The target is ClpS from Saprospiraceae, an adaptor of the ATP-dependent Clp protease. Its site combines a polar loop, a helical surface with exposed aromatic and aliphatic side chains, and neighboring strands.

Target sequence: MSTFSFSSYESEEVLLDETTTIDQQELIVYNDDHNTFEWVINCFVDVLRHTQEQAEQLSYMIHFTGKASVKIGSYIMLKPFKEALTDKGLSVVIS

Starting minibinder, 68 residues: QSGFKMSPEEPRRMAERMLRRLVANFRTSEVPIETYLRILRAVARKFPDLRRFAEEAAEELRELLRRQ

Computed backbone of the complex, before any changes:
């Protein structure tokens, strides 16, 4: 590999691109057929600290469109939220 | 494939409640405006009697965007 010269060069471009992209990444939750609305809403309140009304809105949005972004931010900020929601049984990705 | 279980209300009422709160929720939201506009279009298509309501909400969102 053009290891450290190209790797460093590519890493700097990747870091700049990731930094730009990371500030606008989305935590996306998908619909499923095994969680209740109540459970999903409570997860959004407990993990993401949304109000009850915001959490209800997001669950309805997922219901109608199959998925919704529930939070945006850097990968580093979103990763613990993704892991916590996944542990609670939700289908979650960072995009 | 039906999605989340134990719906708290029937789908048309869910859509209407969502519309009533949508603009207020957007103001404090971390969700992109384009996501809200897509949902408004989907609701208007699925529930024609809510079309005017959805169109009014979409215009209000666009007005907020113009203020930047």
């Amino acid at each position: 590999m053009s290891t450290f010269s190209f790797s460093s060069y590519e890493s700097e471009e990747v870091l700049l691109d990731e930094t730009t992209t990371i500030d606008q990444q989305e935590l996306i939750v998908y619909n499923d057929d095994h969680n209740t609305f109540e459970w999903v809403i409570n997860c959004f309140v407990d993990v993401l600290r949304h109000t009850q009304e915001q959490a209800e809105q997001l669950s309805y949005m997922i219901h109608f469109t199959g998925k919704a972004s529930v939070k945006i931010g850097s990968y580093i900020m979103l990763k613990p939220f993704k892991e916590a929601l996944t542990d609670k049984g939700l289908s979650v990705v960072i995009s | 494939q039906s999605g989340f279980k134990m719906s708290p209300e029937e789908p048309r009422r869910m859509a209407e409640r969502m519309l009533r709160r949508l603009v207020a929720n957007f103001r404090t939201s971390e969700v992109p405006i384009e996501t809200y506009l897509r949902i408004l279009r989907a609701v208007a298509r699925k529930f024609p009697d809510l079309r005017r309501f959805a169109e009014e909400a979409a215009e209000e969102l666009r007005e907020l965007l113009r203020r930047q």

All structures and outcomes here are computed from models of the interface, and none is measured.

At the start, the binder's N-terminal loop sets Phe4 against target Phe37, Val40 and Ile62, with backbone hydrogen bonds alongside. Binder Met14 and Met18, in helix 1, cover target Tyr60 and Phe64, while helix 2 meets target Met61 and Thr65. Each mutant is made from, and compared with, the best design so far, called the template.

When N25L is introduced in helix 1, the predicted complex is tighter. Binder Asn25 touches only target Gln57, whereas leucine also reaches Glu53 and Gln54. These target residues have polar tips but hydrocarbon stems, which probably offer leucine a surface to rest on. This mutant becomes the template.

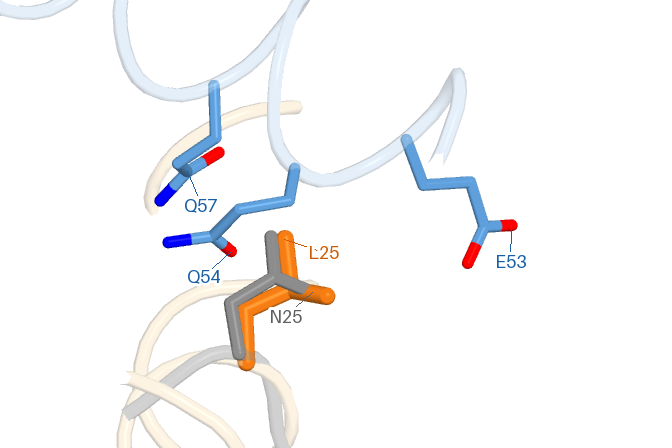
N25L, with the old side chain in gray, the new one in orange and target Glu53, Gln54 and Gln57 in blue. Only one of the repeated predictions is pictured each time, with dashes for its possible hydrogen bonds; the text goes by what most predictions agree on, which may be fewer bonds.

Binding is evaluated for R21T with L25K, which greatly hurts it in the model. In the template, binder Arg21 forms a salt bridge with target Glu56, a helical turn from the new leucine. The mutant cannot be placed reliably on the target. Removing either the charge pair or the nonpolar contact could be responsible.

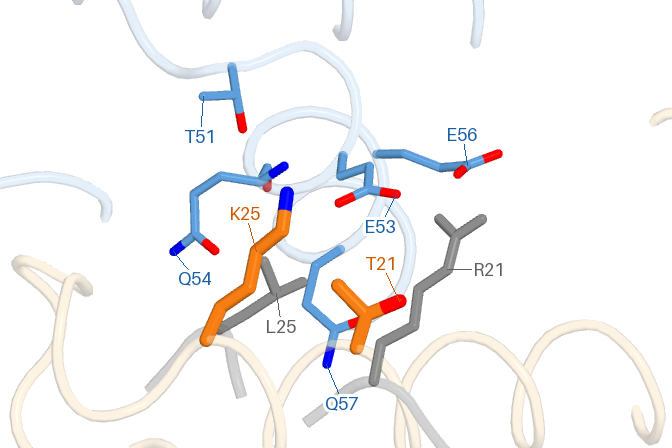
R21T and L25K, laid onto the template's pose, with target Glu53, Gln54, Glu56 and Gln57.

Introducing K5L with M18Y sharply lowers predicted binding. Binder Lys5 lies along target His34 and Thr36, and binder Met18 sits among target Gln57, Tyr60, Met61 and Phe64. No dependable bound arrangement emerges afterward. A rigid tyrosine ring may fit poorly where methionine can bend, but its effect is not isolated here.

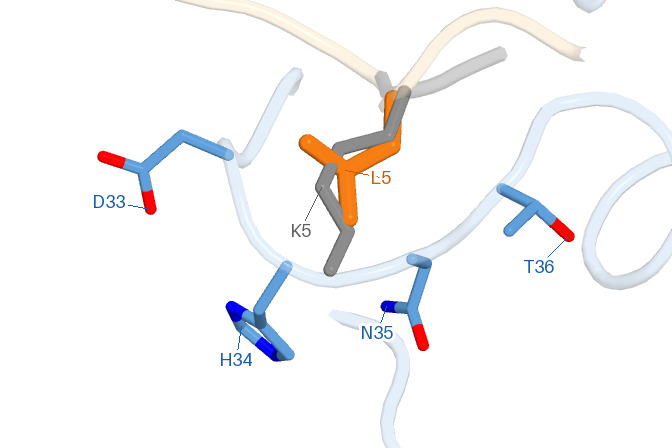
K5L beside target Asp33, His34, Asn35 and Thr36.

With S7L in the N-terminal loop, the modelled complex is much weaker. Binder Ser7 rests against target Phe37, and with leucine the binder's position becomes uncertain. Although an aromatic neighbor might seem to invite a hydrophobic partner, this loop may have room only for a small residue.

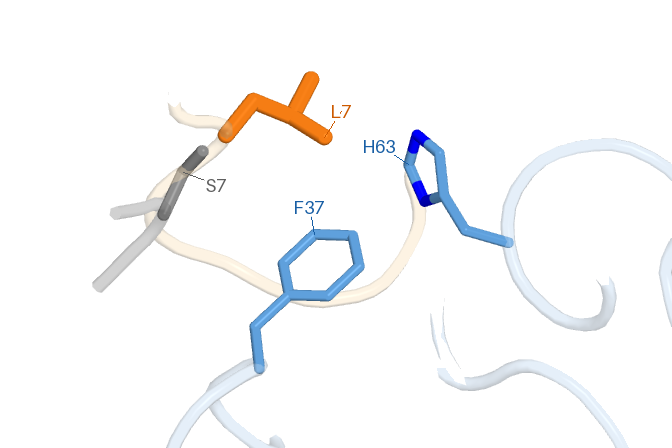
S7L with target Phe37 and His63.

Evaluation of E30D, in the loop between the helices, shows that it hurts predicted binding. Binder Glu30 grazes target Ile72, while the shorter aspartate forms a salt bridge with target Lys71. The contacts do not explain the loss, though exposed charge pairs often contribute little because water competes for both partners.

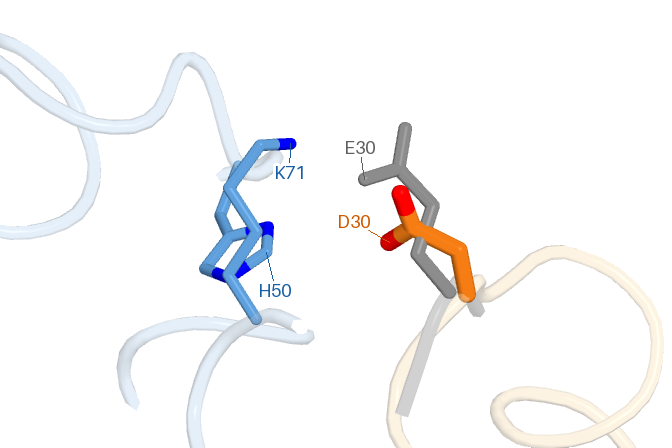
E30D near target His50 and Lys71, with the template laid onto the mutant's pose.

Introducing P32F is expected to lower binding severely. Binder Pro32, in the same connecting loop, leans on target Ile72, and the phenylalanine mutant has no trustworthy placement. The substitution both adds bulk and releases proline's restraint on the backbone, and either might unsettle the approach to helix 2.

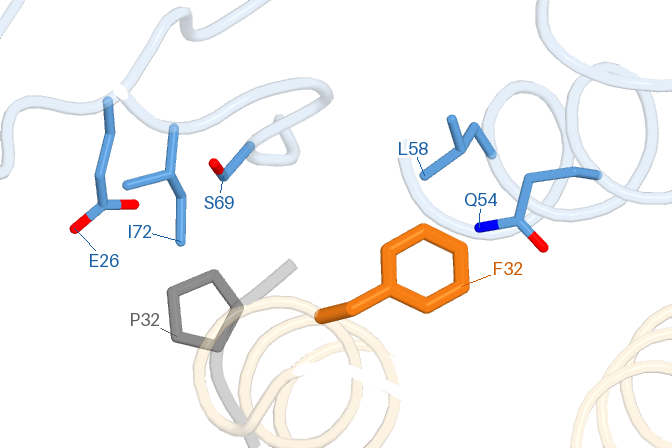
P32F, laid onto the template's pose, with target Glu26, Leu58, Ser69 and Ile72.

When M18I is introduced, the computed complex is far weaker. Isoleucine keeps target Tyr60 and Phe64 but gives up Gln57 and Met61, including the backbone hydrogen bond to Gln57. Binder Met14, Leu25 and Val31 also lose target His63, Gln54 and Ser69, respectively. A shorter side chain that branches near the backbone probably seats helix 1 less well.

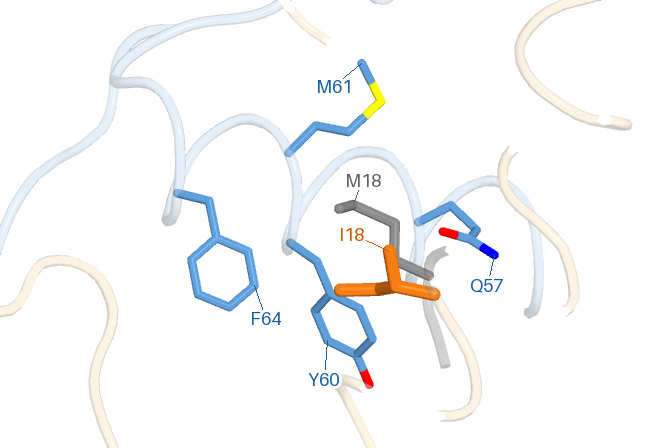
M18I among target Gln57, Tyr60, Met61 and Phe64.

Binding is modelled for S2P, which hurts it greatly. Binder Ser2 brushes target Asp33, and proline brushes target Asn31 instead. Farther away, the binder gains contact with target Ser69 and Ala68, but its Met14 leaves target His63, its Met18 leaves target Met61, and its Arg21 salt bridge breaks. How a nearly terminal substitution would cause these shifts is unclear.

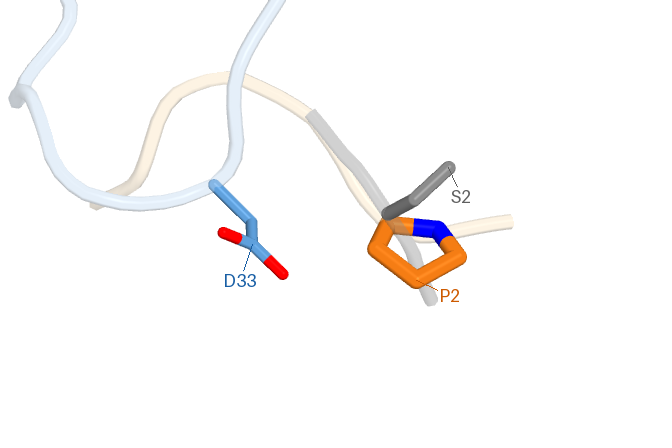
S2P next to target Asp33.

Introducing P8F with T35S lowers predicted binding by a large margin. Binder Pro8 lies on target Phe37 and Tyr60, whereas phenylalanine finds no lasting partner. In helix 2, serine keeps only a faint touch on target Ser69 from threonine's already light contacts. Binder Ser7 also loses target Phe37, and binder Glu9 its hydrogen bond to target Tyr60. This suggests a displaced N-terminal loop, although neither substitution is tested alone.

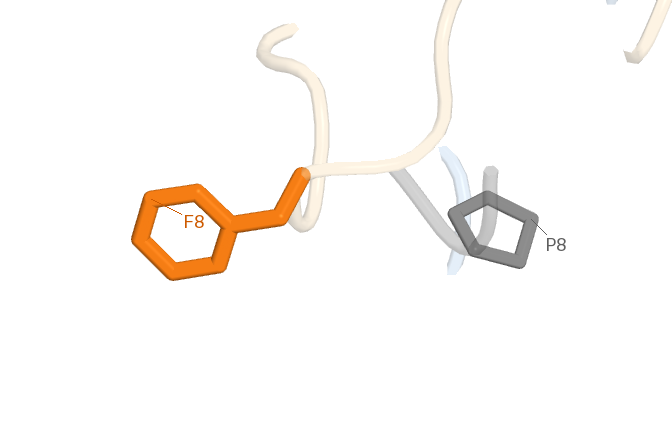
P8F, with the template laid onto the mutant's pose and no target residue close enough to draw.

With I39M in helix 2, the predicted complex is weaker. Both side chains contact target Met61 and Thr65, so the differences lie elsewhere. Some contacts appear, such as binder Arg17 on target Tyr60, but binder Pro8, Met14 and Met18 lose target Tyr60, His63 and Met61, respectively. Isoleucine's compact shape may support the surrounding packing better.

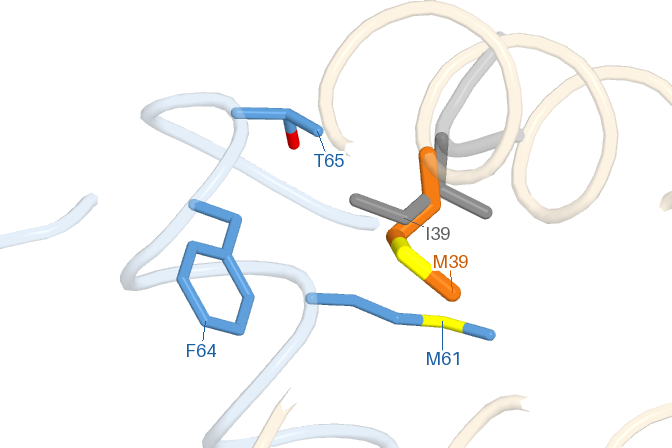
I39M against target Met61, Phe64 and Thr65.

Binding is computed for R17H, which hurts it badly. Binder Arg17, in helix 1, forms a salt bridge with target Glu56, and the histidine mutant yields no reliable complex. Histidine is shorter and mostly neutral, so it presumably cannot supply the same reach or charge.

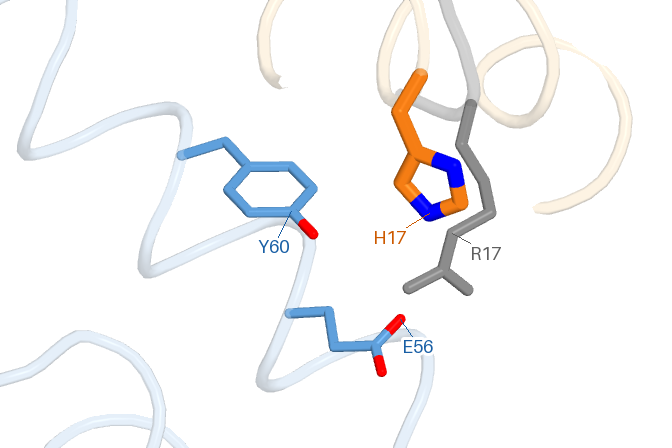
R17H with target Glu56 and Tyr60.

Introducing S29T strongly lowers expected binding. Binder Ser29 only skims target Gln54, and threonine makes no persistent contact. Binder Met14 and Val31 also come away from target His63 and Ser69. The direct contact seems too light to explain the loss, so threonine's branching may be altering the connecting loop's shape.

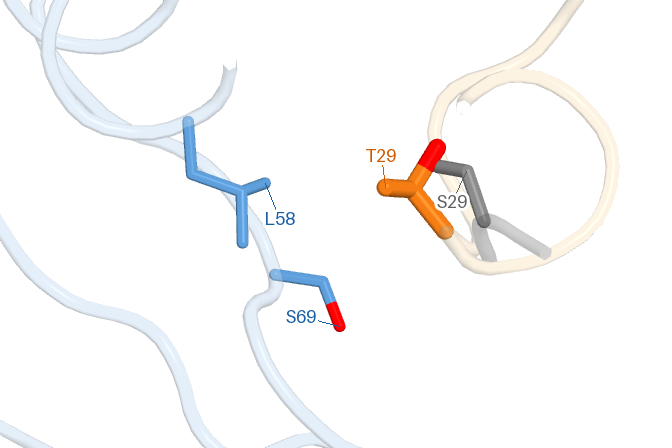
S29T near target Leu58 and Ser69, with the template laid onto the mutant's pose.

When K5M and L25R are introduced together, the modelled complex is much weaker. One substitution removes a positive charge beside target His34 and Thr36, and the other adds one where leucine covers target Glu53, Gln54 and Gln57. The resulting placement is too uncertain to reveal new contacts, and the two effects cannot be separated.

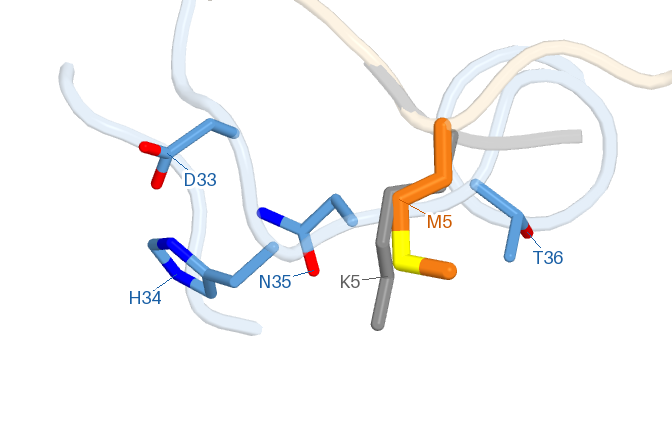
K5M alongside target Asp33, His34, Asn35 and Thr36.

Evaluated alone, L25H greatly hurts predicted binding. Leucine's fit over target Glu53, Gln54 and Gln57 gives way to a poorly defined complex. A preference for an aliphatic side chain here would account for both histidine and the original asparagine, and agrees with the paired lysine and arginine mutants. The template still carries only N25L.

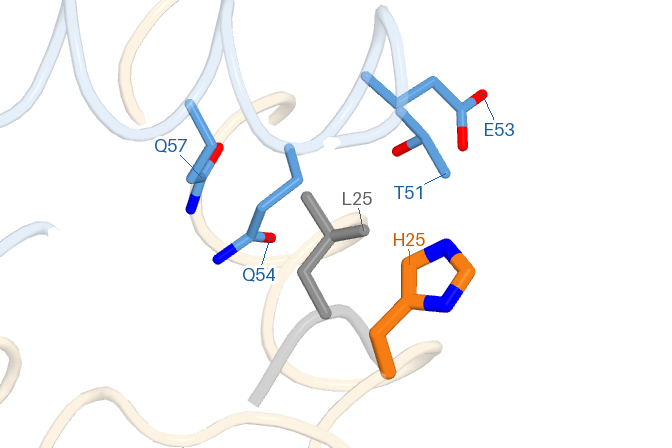
L25H, laid onto the template's pose, with target Thr51, Glu53, Gln54 and Gln57.

Introducing Y36H with R38E, both in helix 2, raises predicted binding. Histidine touches target Met61 more lightly than tyrosine does, and binder position 38 has no stable target contact with either charge. The visible gain is on helix 1, where Arg21 now lies against target Glu56 and Gln57 and hydrogen-bonds to the latter. The benefit appears indirect and cannot be assigned to either substitution. Both enter the template.

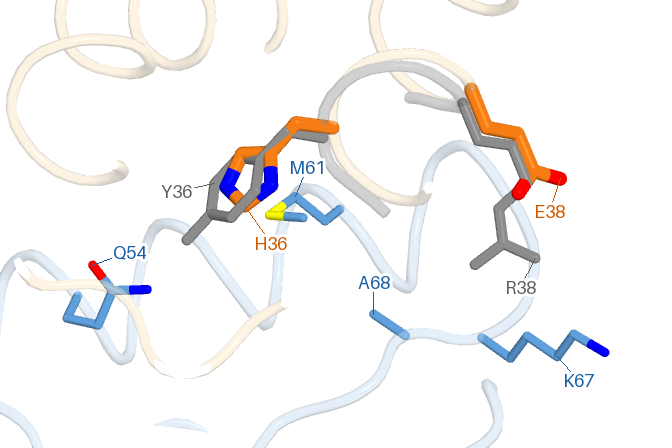
Y36H and R38E with target Gln54, Met61, Lys67 and Ala68.

When K5F is introduced, the computed complex is far weaker. The backbone hydrogen bonds to target Asn35 and Phe37 survive, but contact with target His34 goes. Binder Met6 loses target Thr36, and binder Ser7 and Pro8 lose target Phe37. Lysine's flexible, charged side chain may suit this polar loop better than a hydrophobic one, consistent with the mutants containing K5L and K5M.

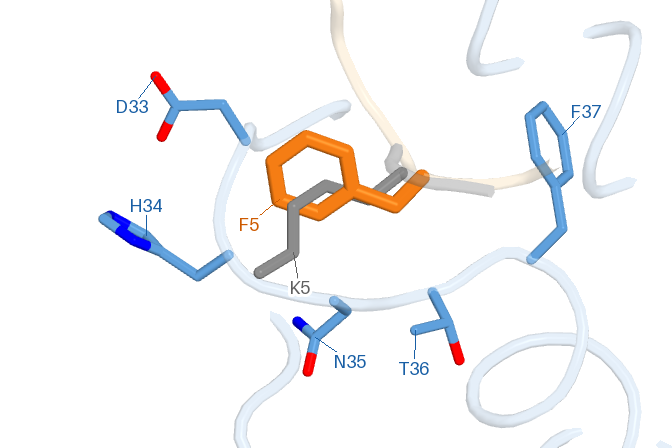
K5F beside the target stretch from Asp33 to Phe37.

Binding is evaluated for M18I with V43I, which hurts it in the prediction. Binder Ile18 keeps target Gln57 this time but again misses Met61, and position 43 in helix 2 has no consistent target contact before or after. Binder Lys5 gains target Asp33, while binder Arg21 loses its recently acquired contacts. Because the template has changed, the smaller penalty than for M18I alone cannot be credited to V43I.

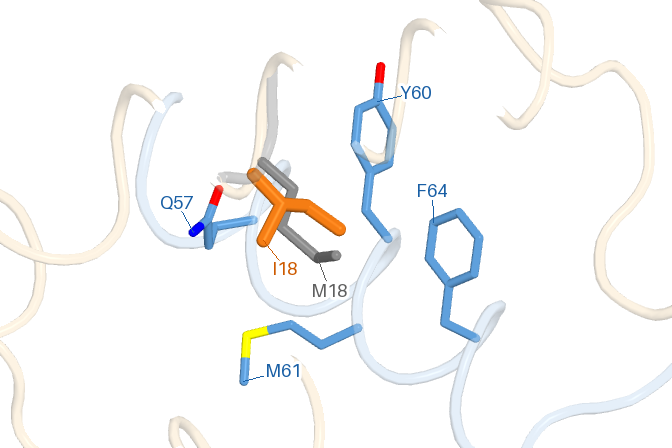
M18I facing target Gln57, Tyr60, Met61 and Phe64.

Introducing E30P with V31N raises modelled binding. Binder Glu30, which in this template forms a salt bridge with target Lys71, becomes a proline nestled against target Leu58 and the strand from Ser69 to Ile72, with a backbone hydrogen bond to Ser69. Binder Asn31 keeps valine's contact with target Ser69, hydrogen-bonds to its backbone and reaches target Met61. Binder Thr28 gains hydrogen bonds to target Gln54, although binder Pro32 leaves target Ile72. The loop's closer fit plausibly outweighs the lost charge pair, and both substitutions are kept, their separate contributions unknown.

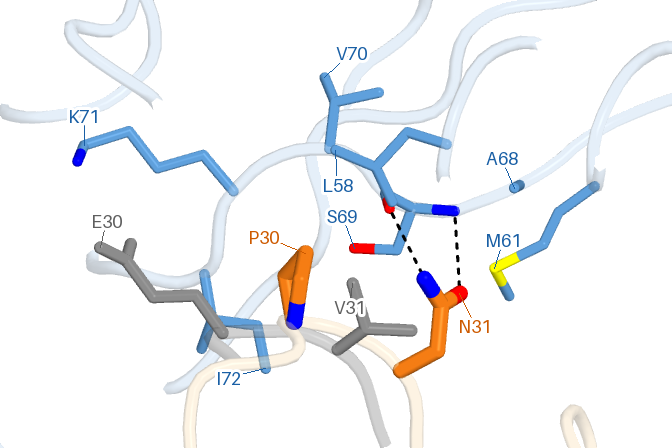
E30P and V31N against target Leu58, Met61 and the strand from Ala68 to Ile72.

The best design overall carries N25L, E30P, V31N, Y36H and R38E. It is predicted to bind far better than the starting design, and its interface is modelled with confidence.

Final sequence: QSGFKMSPEEPRRMAERMLRRLVALFRTSPNPIETHLEILRAVARKFPDLRRFAEEAAEELRELLRRQ

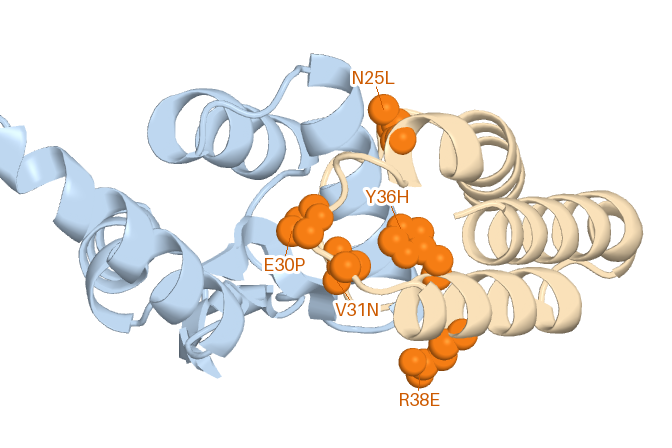
The whole final complex, with the target in pale blue, the binder in pale orange and side chains that differ from the start as orange spheres.

The predictions favor a binder whose N-terminal loop follows the target's polar loop and Phe37, using Phe4 for hydrophobic packing, Lys5 with its backbone hydrogen bonds, and compact Ser7 and Pro8. On helix 1 they favor flexible methionines at 14 and 18 over the target's aromatic patch, with Met18 long enough to reach target Met61. Long, positive side chains at 17 and 21 appear to suit target Glu56, and leucine at 25 suits the stems of target Glu53, Gln54 and Gln57.

In the connecting loop, the models prefer Pro30 and Asn31 together against the target strand, with Ser29 and Pro32 retained. On helix 2 they prefer Ile39 over target Met61 and Thr65, along with the His36 and Glu38 pair. They disfavor proline at binder position 2, bulky hydrophobic replacements in either loop, branching near the backbone at 18 or 29, histidine at 17, and polar residues at 25.